User: The target is a VOC family protein from Stappiaceae.

Target sequence: MTSAIRLRLDTLEIPVSDLQTSRNWYQTVFGVRTSSSDENHCQMAAEENDGPGVKFLLVQTESGQSLGFKNSSTDVDHSFADMEVDDLDGFYAALKDKGIKVPDLEEPKYDWAPKGFALQDPDGNRFGIFSFRKD

Starting nanobody, numbered sequentially along the chain: QVQLQESGGGLVQPGGSLRLSCTASESHFRISMNGWYRQISGKERELVARIIVRRGSIDYSDSVKGRFTITRDNTKNTVYLQMNSLKRGDTAVYYCNAGVWISGKAWEIWGQGTQVTVSS

Predicted starting complex, target first:
Amino acid sequence: MTSAIRLRLDTLEIPVSDLQTSRNWYQTVFGVRTSSSDENHCQMAAEENDGPGVKFLLVQTESGQSLGFKNSSTDVDHSFADMEVDDLDGFYAALKDKGIKVPDLEEPKYDWAPKGFALQDPDGNRFGIFSFRKD
Amino acid sequence: QVQLQESGGGLVQPGGSLRLSCTASESHFRISMNGWYRQISGKERELVARIIVRRGSIDYSDSVKGRFTITRDNTKNTVYLQMNSLKRGDTAVYYCNAGVWISGKAWEIWGQGTQVTVSS
Repeated sequence: MTSAIRLRLDTLEIPVSDLQTSRNWYQTVFGVRTSSSDENHCQMAAEENDGPGVKFLLVQTESGQSLGFKNSSTDVDHSFADMEVDDLDGFYAALKDKGIKVPDLEEPKYDWAPKGFALQDPDGNRFGIFSFRKD
Repeated sequence: QVQLQESGGGLVQPGGSLRLSCTASESHFRISMNGWYRQISGKERELVARIIVRRGSIDYSDSVKGRFTITRDNTKNTVYLQMNSLKRGDTAVYYCNAGVWISGKAWEIWGQGTQVTVSS
């Protein structure tokens, strides 16, 4: 009995309205590339270990649905996934230089709190991007 | 709602030791920081020690370095402050706190405090 059952998040399935637009966005933002595709699907992954640790499966659909939700009790918008980045300011600046729509960065309220922003893909699928402050 | 409860305070001689404990009333989601603060009579509450959970870094105030040690037991939702070589100047109410960060929002949770008195 030397093995354990281990689960690992392998693939996030992402609803998109236009595969080509979203393919370009995901490549620009996350540095992922198409690994396979057909008429209504595009799987994207990093070619090396320094990208996101999961694959994205872009699924073209006519639905207006997107990932993320509003908390009806607090009125807070929640991301469906949060991603840590080593250099938040550098990542943010790179996105702006590439013309990616991003909100204004705000300074954290507390010195222990991470810096971060919400990032939405072309269909409104919501990611949280954050970094803890280095000493 | 989560509440923090301190214990382990009391009266101790100079040079003595105490161990403070801080237990969450229930498991808390997404704690990013645990800390111990103190309020010396007539002064503002000040940082004593803290752990930034995600990076594993630990901060101590200069006045307690080498004498106090903060540790965290994730299995018990408990944070400890080991206080050695206590001095009369360490007399204060000691508060534990936790910092929470979710989706860009941050707030702090505070305990009620426990009195530490260093007196001969």

Model: All the structures and effects described here are computed predictions, and none is confirmed by experiment.

User: What do Ser57Arg in the binder's CDR2 and Gly104Leu in its CDR3 do?

Model: The pair is predicted to stabilize the complex and becomes the working design. Neither original residue has a lasting target contact. Leu104 now rests against the target's strand at Gly116, Phe117 and Ala118, while Arg57 only grazes target Asp135. Binder Arg55 also gains a salt bridge to target Glu84. Covering the strand with a hydrophobic side chain plausibly helps, though the replacements are not tested separately.

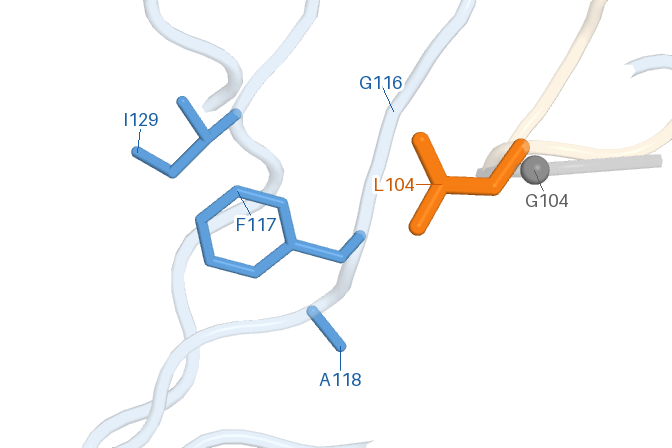
Gly104Leu beside target Gly116, Phe117 and Ala118, with the old side chain gray, the new one orange and target residues blue. Here and below, any dashes link polar atoms that lie close in one sampled model; the discussion ignores those that don't recur across predictions.

User: What about Ile52Thr in CDR2 with Ser103Ala in CDR3?

Model: Predicted affinity decreases, so the working design stays. Ile52 lies against target Trp112, whereas the smaller, polar Thr52 merely brushes target Asp111 and Asp135. Ala103 has no hydroxyl to keep serine's hydrogen bond with target His78. Contacts shift elsewhere too, with binder Met33 leaving target Trp112 and Asn34 meeting it, but the gains apparently fall short.

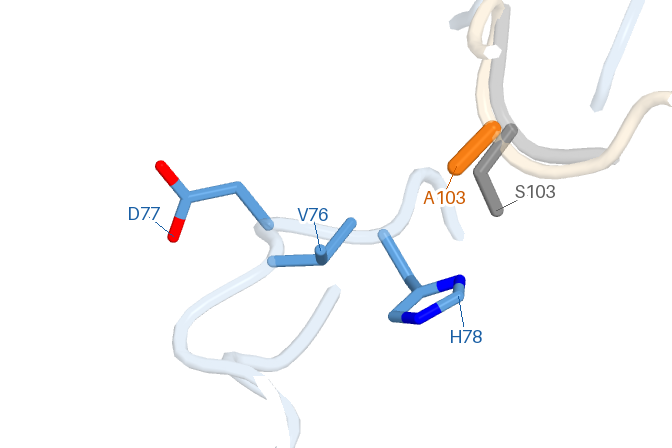
Ser103Ala near target Val76, Asp77 and His78.

User: And Arg30Gly in CDR1 with Val100Ile in CDR3?

Model: Predicted affinity is essentially unchanged, and neither is kept. Position 30 has no persistent contact in the working design or the variant, and either residue at 100 only skims target Trp112. The salt bridge between binder Arg54 and target Glu84 disappears at no evident net cost.

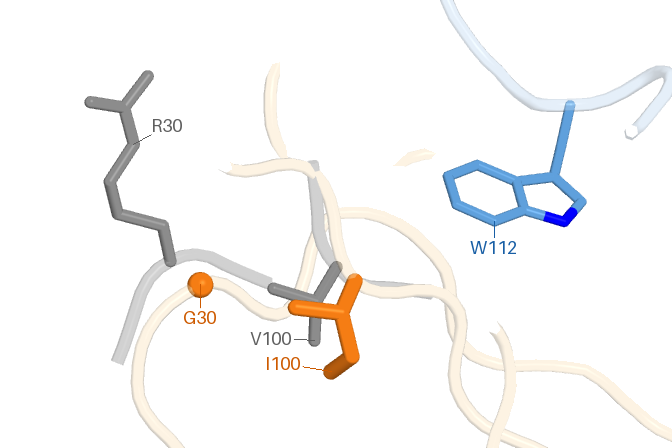
Val100Ile and Arg30Gly, shown with target Trp112.

User: How does the binder fare with Arg55Glu in CDR2, plus Ser103Arg and Leu104Ile in CDR3?

Model: It is predicted to bind more weakly, and the set is dropped. Reversing the charge at 55 removes the salt bridge to target Glu84 and the packing against target Phe132. Arg103 still meets target His78 and hydrogen-bonds to the backbone of target Asp77. Ile104, which branches closer to the backbone than leucine, keeps only Gly116 of the target strand. Binder Glu108 also loses target Trp112, so several losses may contribute.

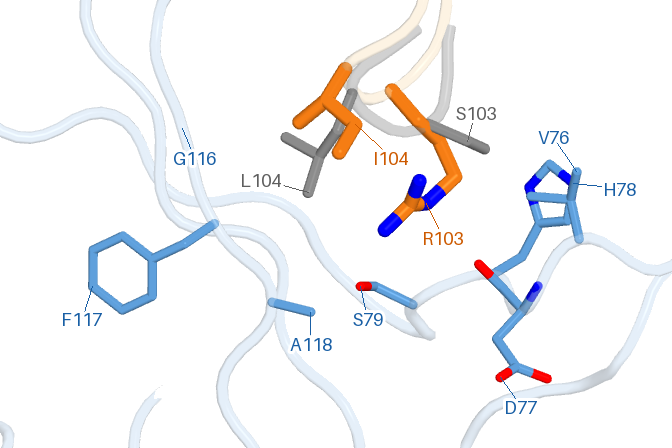
Leu104Ile and Ser103Arg with target Asp77, His78 and Gly116 to Ala118.

User: What comes of Trp101Phe and Glu108Lys, both in CDR3?

Model: They are predicted to destabilize the complex and are not adopted. Trp101 spans target Pro114 and Phe130, but the smaller phenylalanine reaches only Pro114. Glu108 lies along target Tyr110 and Trp112 and hydrogen-bonds to the latter. Lysine, whose side chain cannot accept a hydrogen bond, retains only Tyr110. Each replacement thus gives up an aromatic partner, which may explain the decline.

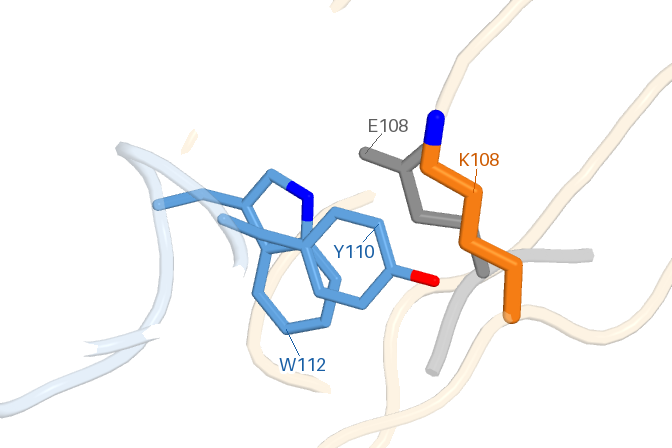
Glu108Lys beside target Tyr110 and Trp112.

User: What happens with Arg50Leu and Arg55Gln in CDR2, together with Leu104Glu?

Model: Predicted affinity falls, leaving the working design as it is. Leu50 makes no stable contact where arginine forms a salt bridge with target Asp111. Gln55 stays against target Phe132 but loses the bridge to target Glu84. Glu104 still covers the target strand, yet brings a negative charge close to target Asp82. Lost attraction and added repulsion could both matter on this acidic surface.

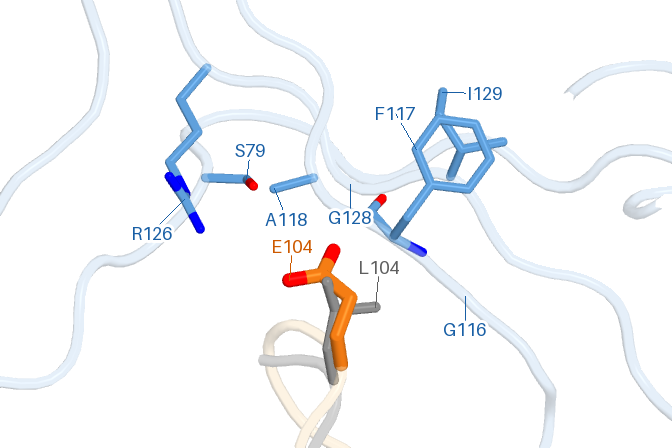
Leu104Glu with target Gly116, Phe117 and Ala118.

User: How about Arg54Leu in CDR2, with Gly99Val and Lys105Leu in CDR3?

Model: Predicted affinity drops sharply, and all three are discarded. In the working design, Arg54 pairs with target Glu84 and leans on target Phe132, Gly99 lightly touches target Trp112, and Lys105 rests on target Val76. The variant has no reliably predicted binding arrangement, so its contacts cannot explain the result. Valine might strain the loop where glycine fits, but that is conjecture.

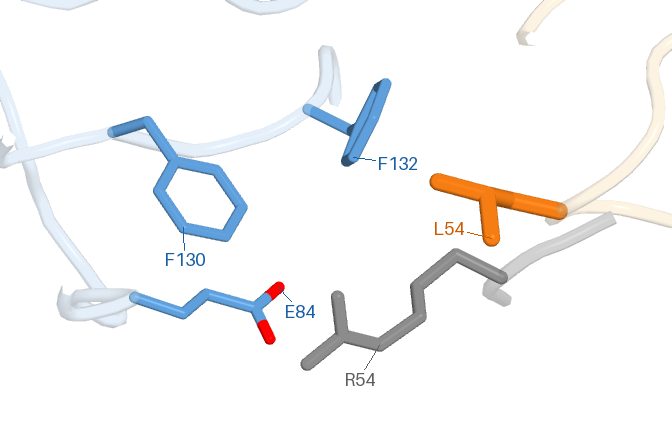
Arg54Leu, shown with target Glu84, Phe130 and Phe132.

User: What is the effect of Ala106Phe and Glu108Met in CDR3?

Model: The variant is predicted to bind more weakly and is set aside. Ala106 fits against target Tyr110 and Trp112. The bulkier phenylalanine keeps Tyr110 but trades Trp112 for target Ala113 and Pro114. Met108 preserves glutamate's packing on both aromatic rings without its hydrogen bond to Trp112. Extra hydrophobic bulk seems a poor substitute for the original fit.

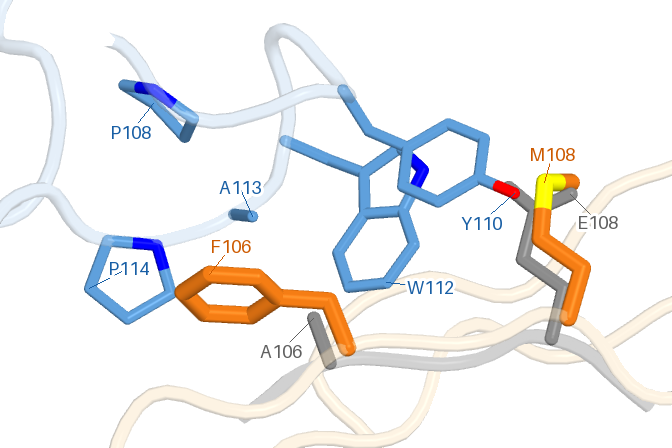
Ala106Phe and Glu108Met among target Tyr110, Trp112, Ala113 and Pro114.

User: And Leu104Ser with Trp107Gln, also in CDR3?

Model: This pair is predicted to destabilize the complex, so it is not retained. Serine only grazes target Gly116 and Phe117, where leucine covers both along with Ala118. Position 107 has just marginal contact with target Tyr110 and Trp112 before and after. The lost leucine packing is the visible explanation, although Trp107 could also support the loop's shape.

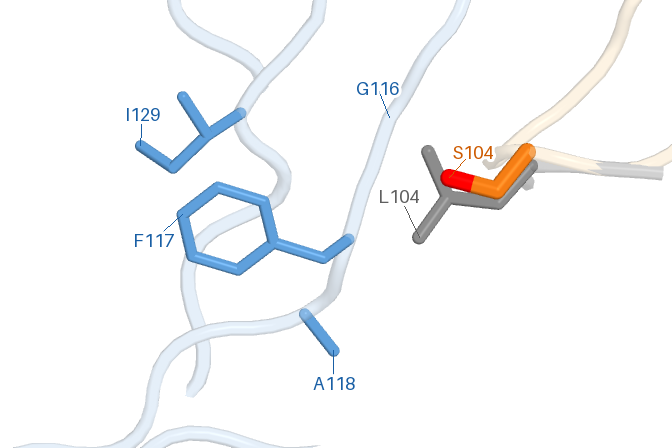
Leu104Ser beside target Gly116, Phe117 and Ala118.

User: Where do Arg55Lys, Trp101Tyr and Glu108Asn lead?

Model: Predicted affinity decreases, and the working design stands. Lys55 preserves the salt bridge to target Glu84 but leaves target Phe132. Tyr101, like phenylalanine earlier, holds target Pro114 without reaching Phe130. Asn108 keeps the hydrogen bond and packing with target Trp112 but loses Tyr110. With these polar bonds intact, the pattern points to reduced packing against the target's aromatic residues.

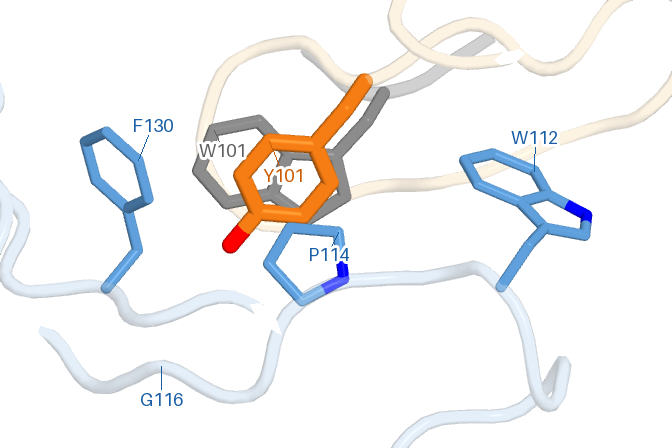
Trp101Tyr with target Trp112, Pro114 and Phe130.

User: What do Arg55Gln, Ser103Tyr and Lys105Arg do together?

Model: This combination is predicted to bind more tightly and becomes the working design. Gln55 exchanges the salt bridge with target Glu84 for a hydrogen bond to the backbone of target Arg133. Tyr103 replaces serine's hydrogen bond to target His78 with ring packing against both His78 and Val76, and Arg105 rests on Val76 as lysine does. The broader coverage may help, but no replacement is isolated. Gln55 also appears in an earlier unfavorable set, so its companions evidently matter.

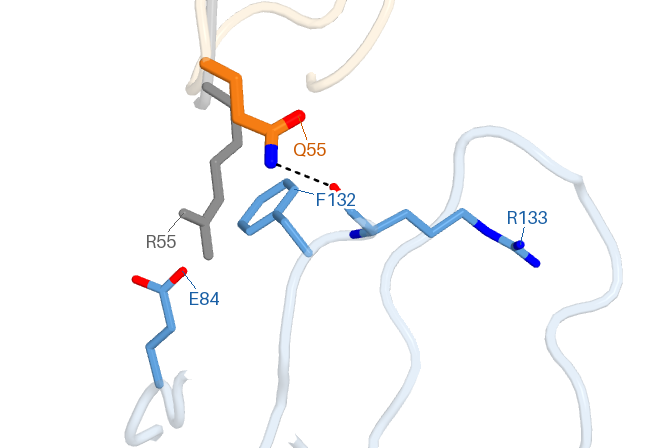
Arg55Gln near target Glu84, Phe132 and Arg133.

User: What about Arg54Tyr with Val100Ile?

Model: Predicted affinity stays about level, and the working design is kept. Tyr54 gives up the salt bridge to target Glu84 but still meets target Phe132, adds packing on target Pro114 and Arg133, and hydrogen-bonds to the backbone of target Trp112. Ile100 again only skims Trp112. The new contacts seem to offset the lost charge pair, suggesting that position 54 need not be positive.

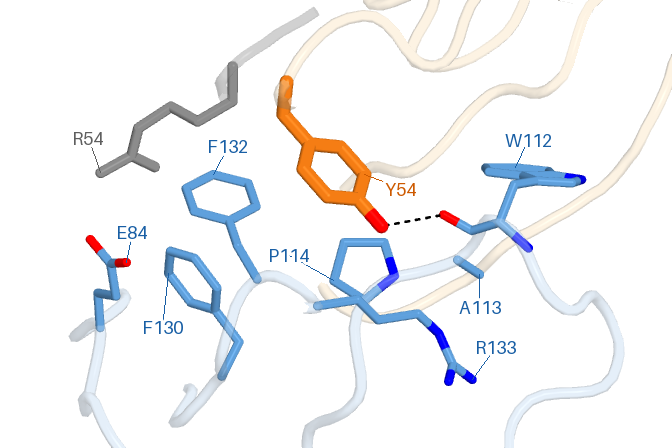
Arg54Tyr among target Glu84, Trp112, Pro114, Phe132 and Arg133.

User: How do Tyr103Phe and Leu104Tyr turn out?

Model: They are predicted to destabilize the complex, and neither is carried forward. Without the hydroxyl, Phe103 lies against target Asp82 instead of Val76 and His78. Leu104 by now touches target Phe117, Ala118, Gly128 and Phe130, whereas Tyr104 finds no lasting partner. Binder Glu108 also lets go of target Trp112. A large, rigid ring at 104 may fit poorly and displace the loop.

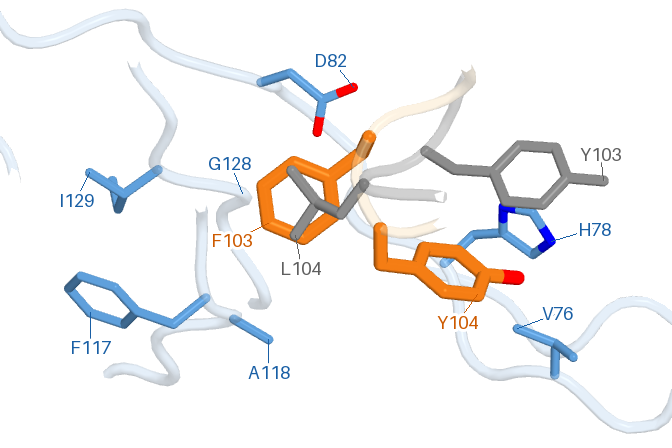
Leu104Tyr and Tyr103Phe with target Val76, His78, Asp82, Phe117 and Ala118.

User: And Met33Asp in CDR1, combined with Gln55Met and Leu104Thr?

Model: The binder is predicted to bind far more weakly, so these are dropped. Asp33 still touches target Trp112, as methionine does, but puts a negative charge near target Asp111. Met55 loses the hydrogen bond to the backbone of target Arg133 and lies against target Asp135. The shorter Thr104 reaches only target Gly116 and Phe117. Binder Arg54 and Glu108 also lose their polar bonds to the target. Repulsion and thinner packing probably compound each other.

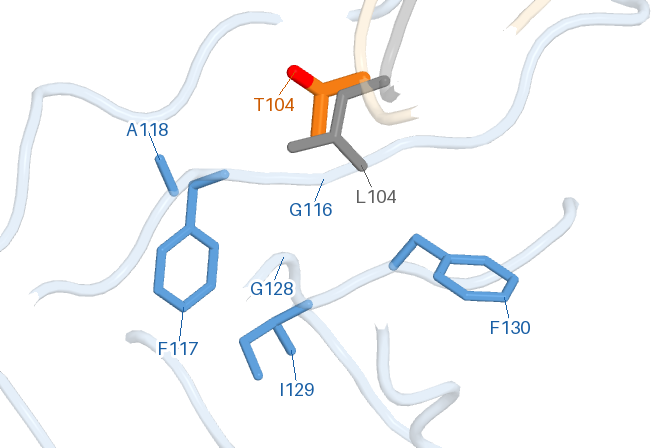
Leu104Thr with target Gly116, Phe117, Ala118, Gly128 and Phe130.

User: What happens with Ser32Val in CDR1 and Ile52Leu in CDR2?

Model: Predicted affinity increases, making this the working design. Ser32 contacts only target Trp112, while Val32 touches both Trp112 and Phe132. Leu52 actually has less contact with Trp112 than isoleucine does, and binder Arg57 stops packing against target Asp135. A small hydrophobic side chain joining two aromatic rings is the likelier source of the gain, though valine is not tested alone.

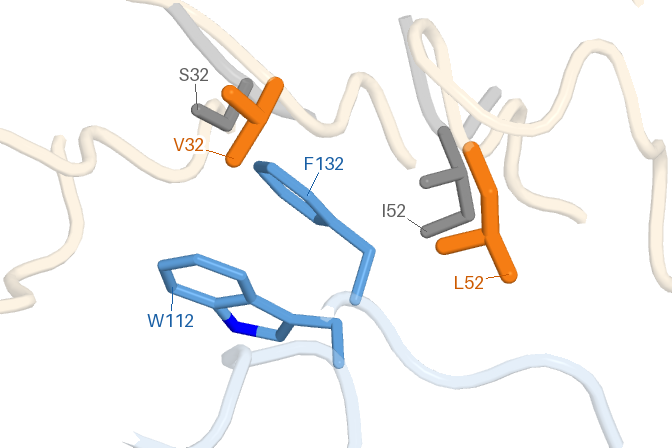
Ser32Val and Ile52Leu beside target Trp112 and Phe132.

User: What about Tyr103Ala and Arg105Glu?

Model: The pair is predicted to destabilize the complex and is left out. Ala103 keeps a contact with target His78 but cannot reach Val76 as tyrosine does. Glu105 has no steady partner, whereas arginine also lies on Val76. Both replacements uncover the same hydrophobic target residue, a plausible reason for the loss.

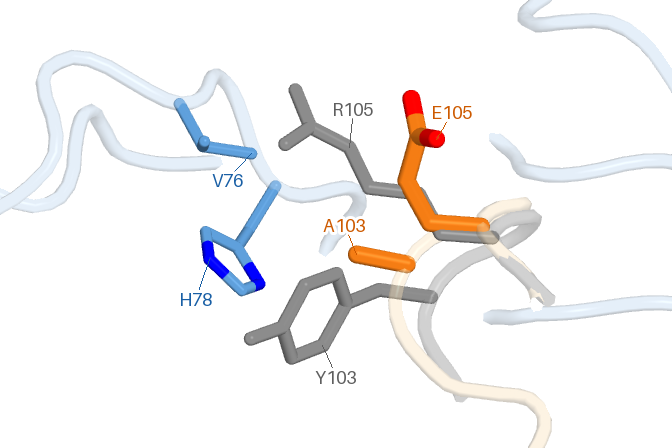
Tyr103Ala and Arg105Glu near target Val76 and His78.

User: How does the design respond to Val32Trp, Arg54Ser and Val100Gln?

Model: Predicted affinity decreases greatly, and the working design remains. Despite its size, Trp32 touches only target Trp112, losing valine's contact with Phe132. Ser54 stays against Phe132 but forfeits the salt bridge to target Glu84, without the added contacts that tyrosine makes. Gln100, like valine, hardly meets Trp112. Binder Met33, Gln55 and Arg105 also lose packing, which suggests a wider shift, perhaps from crowding at 32.

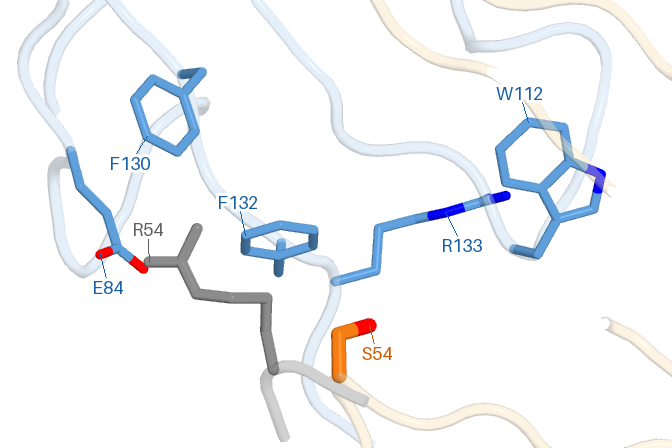
Arg54Ser with target Glu84, Trp112 and Phe132.

User: Which design is best overall?

Model: It is the one carrying Ser32Val, Ile52Leu, Arg55Gln, Ser57Arg, Ser103Tyr, Gly104Leu and Lys105Arg. It is predicted to bind much more tightly than the starting nanobody, with a confidently modelled interface.

Final sequence: QVQLQESGGGLVQPGGSLRLSCTASESHFRIVMNGWYRQISGKERELVARILVRQGRIDYSDSVKGRFTITRDNTKNTVYLQMNSLKRGDTAVYYCNAGVWIYLRAWEIWGQGTQVTVSS

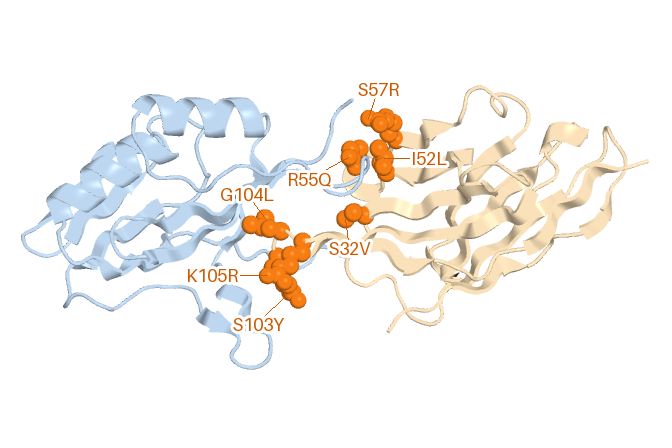
The whole final complex, with the target pale blue, the binder pale orange and side chains that differ from the start as orange spheres.

User: What does this target want from a binder?

Model: The predictions favor close packing around the target's aromatic residues, though every round combines replacements, so individual preferences are inferred. Target Trp112 is central, met by binder Val32, Met33, Ala106 and Glu108. Compact hydrophobic residues suit 32 and 106, while glutamate at 108 supplies both a hydrogen bond and reach to target Tyr110. Tryptophan at 101 spans target Pro114 and Phe130, leucine at 104 covers the target strands at Phe117, Ala118 and Gly128, and Tyr103 and Arg105 cover target Val76.

In CDR2, the favored design pairs Arg50 with target Asp111 and Arg54 with target Glu84, although tyrosine at 54 does about as well. Gln55 and Arg57 hydrogen-bond to the target backbone from Arg133 to Asp135.

The predictions argue against negative charge at binder 33 or 104, near target aspartates, and against smaller rings at 101, alanine at 103, bulky aromatics at 32, 104 or 106, and short polar residues at 104.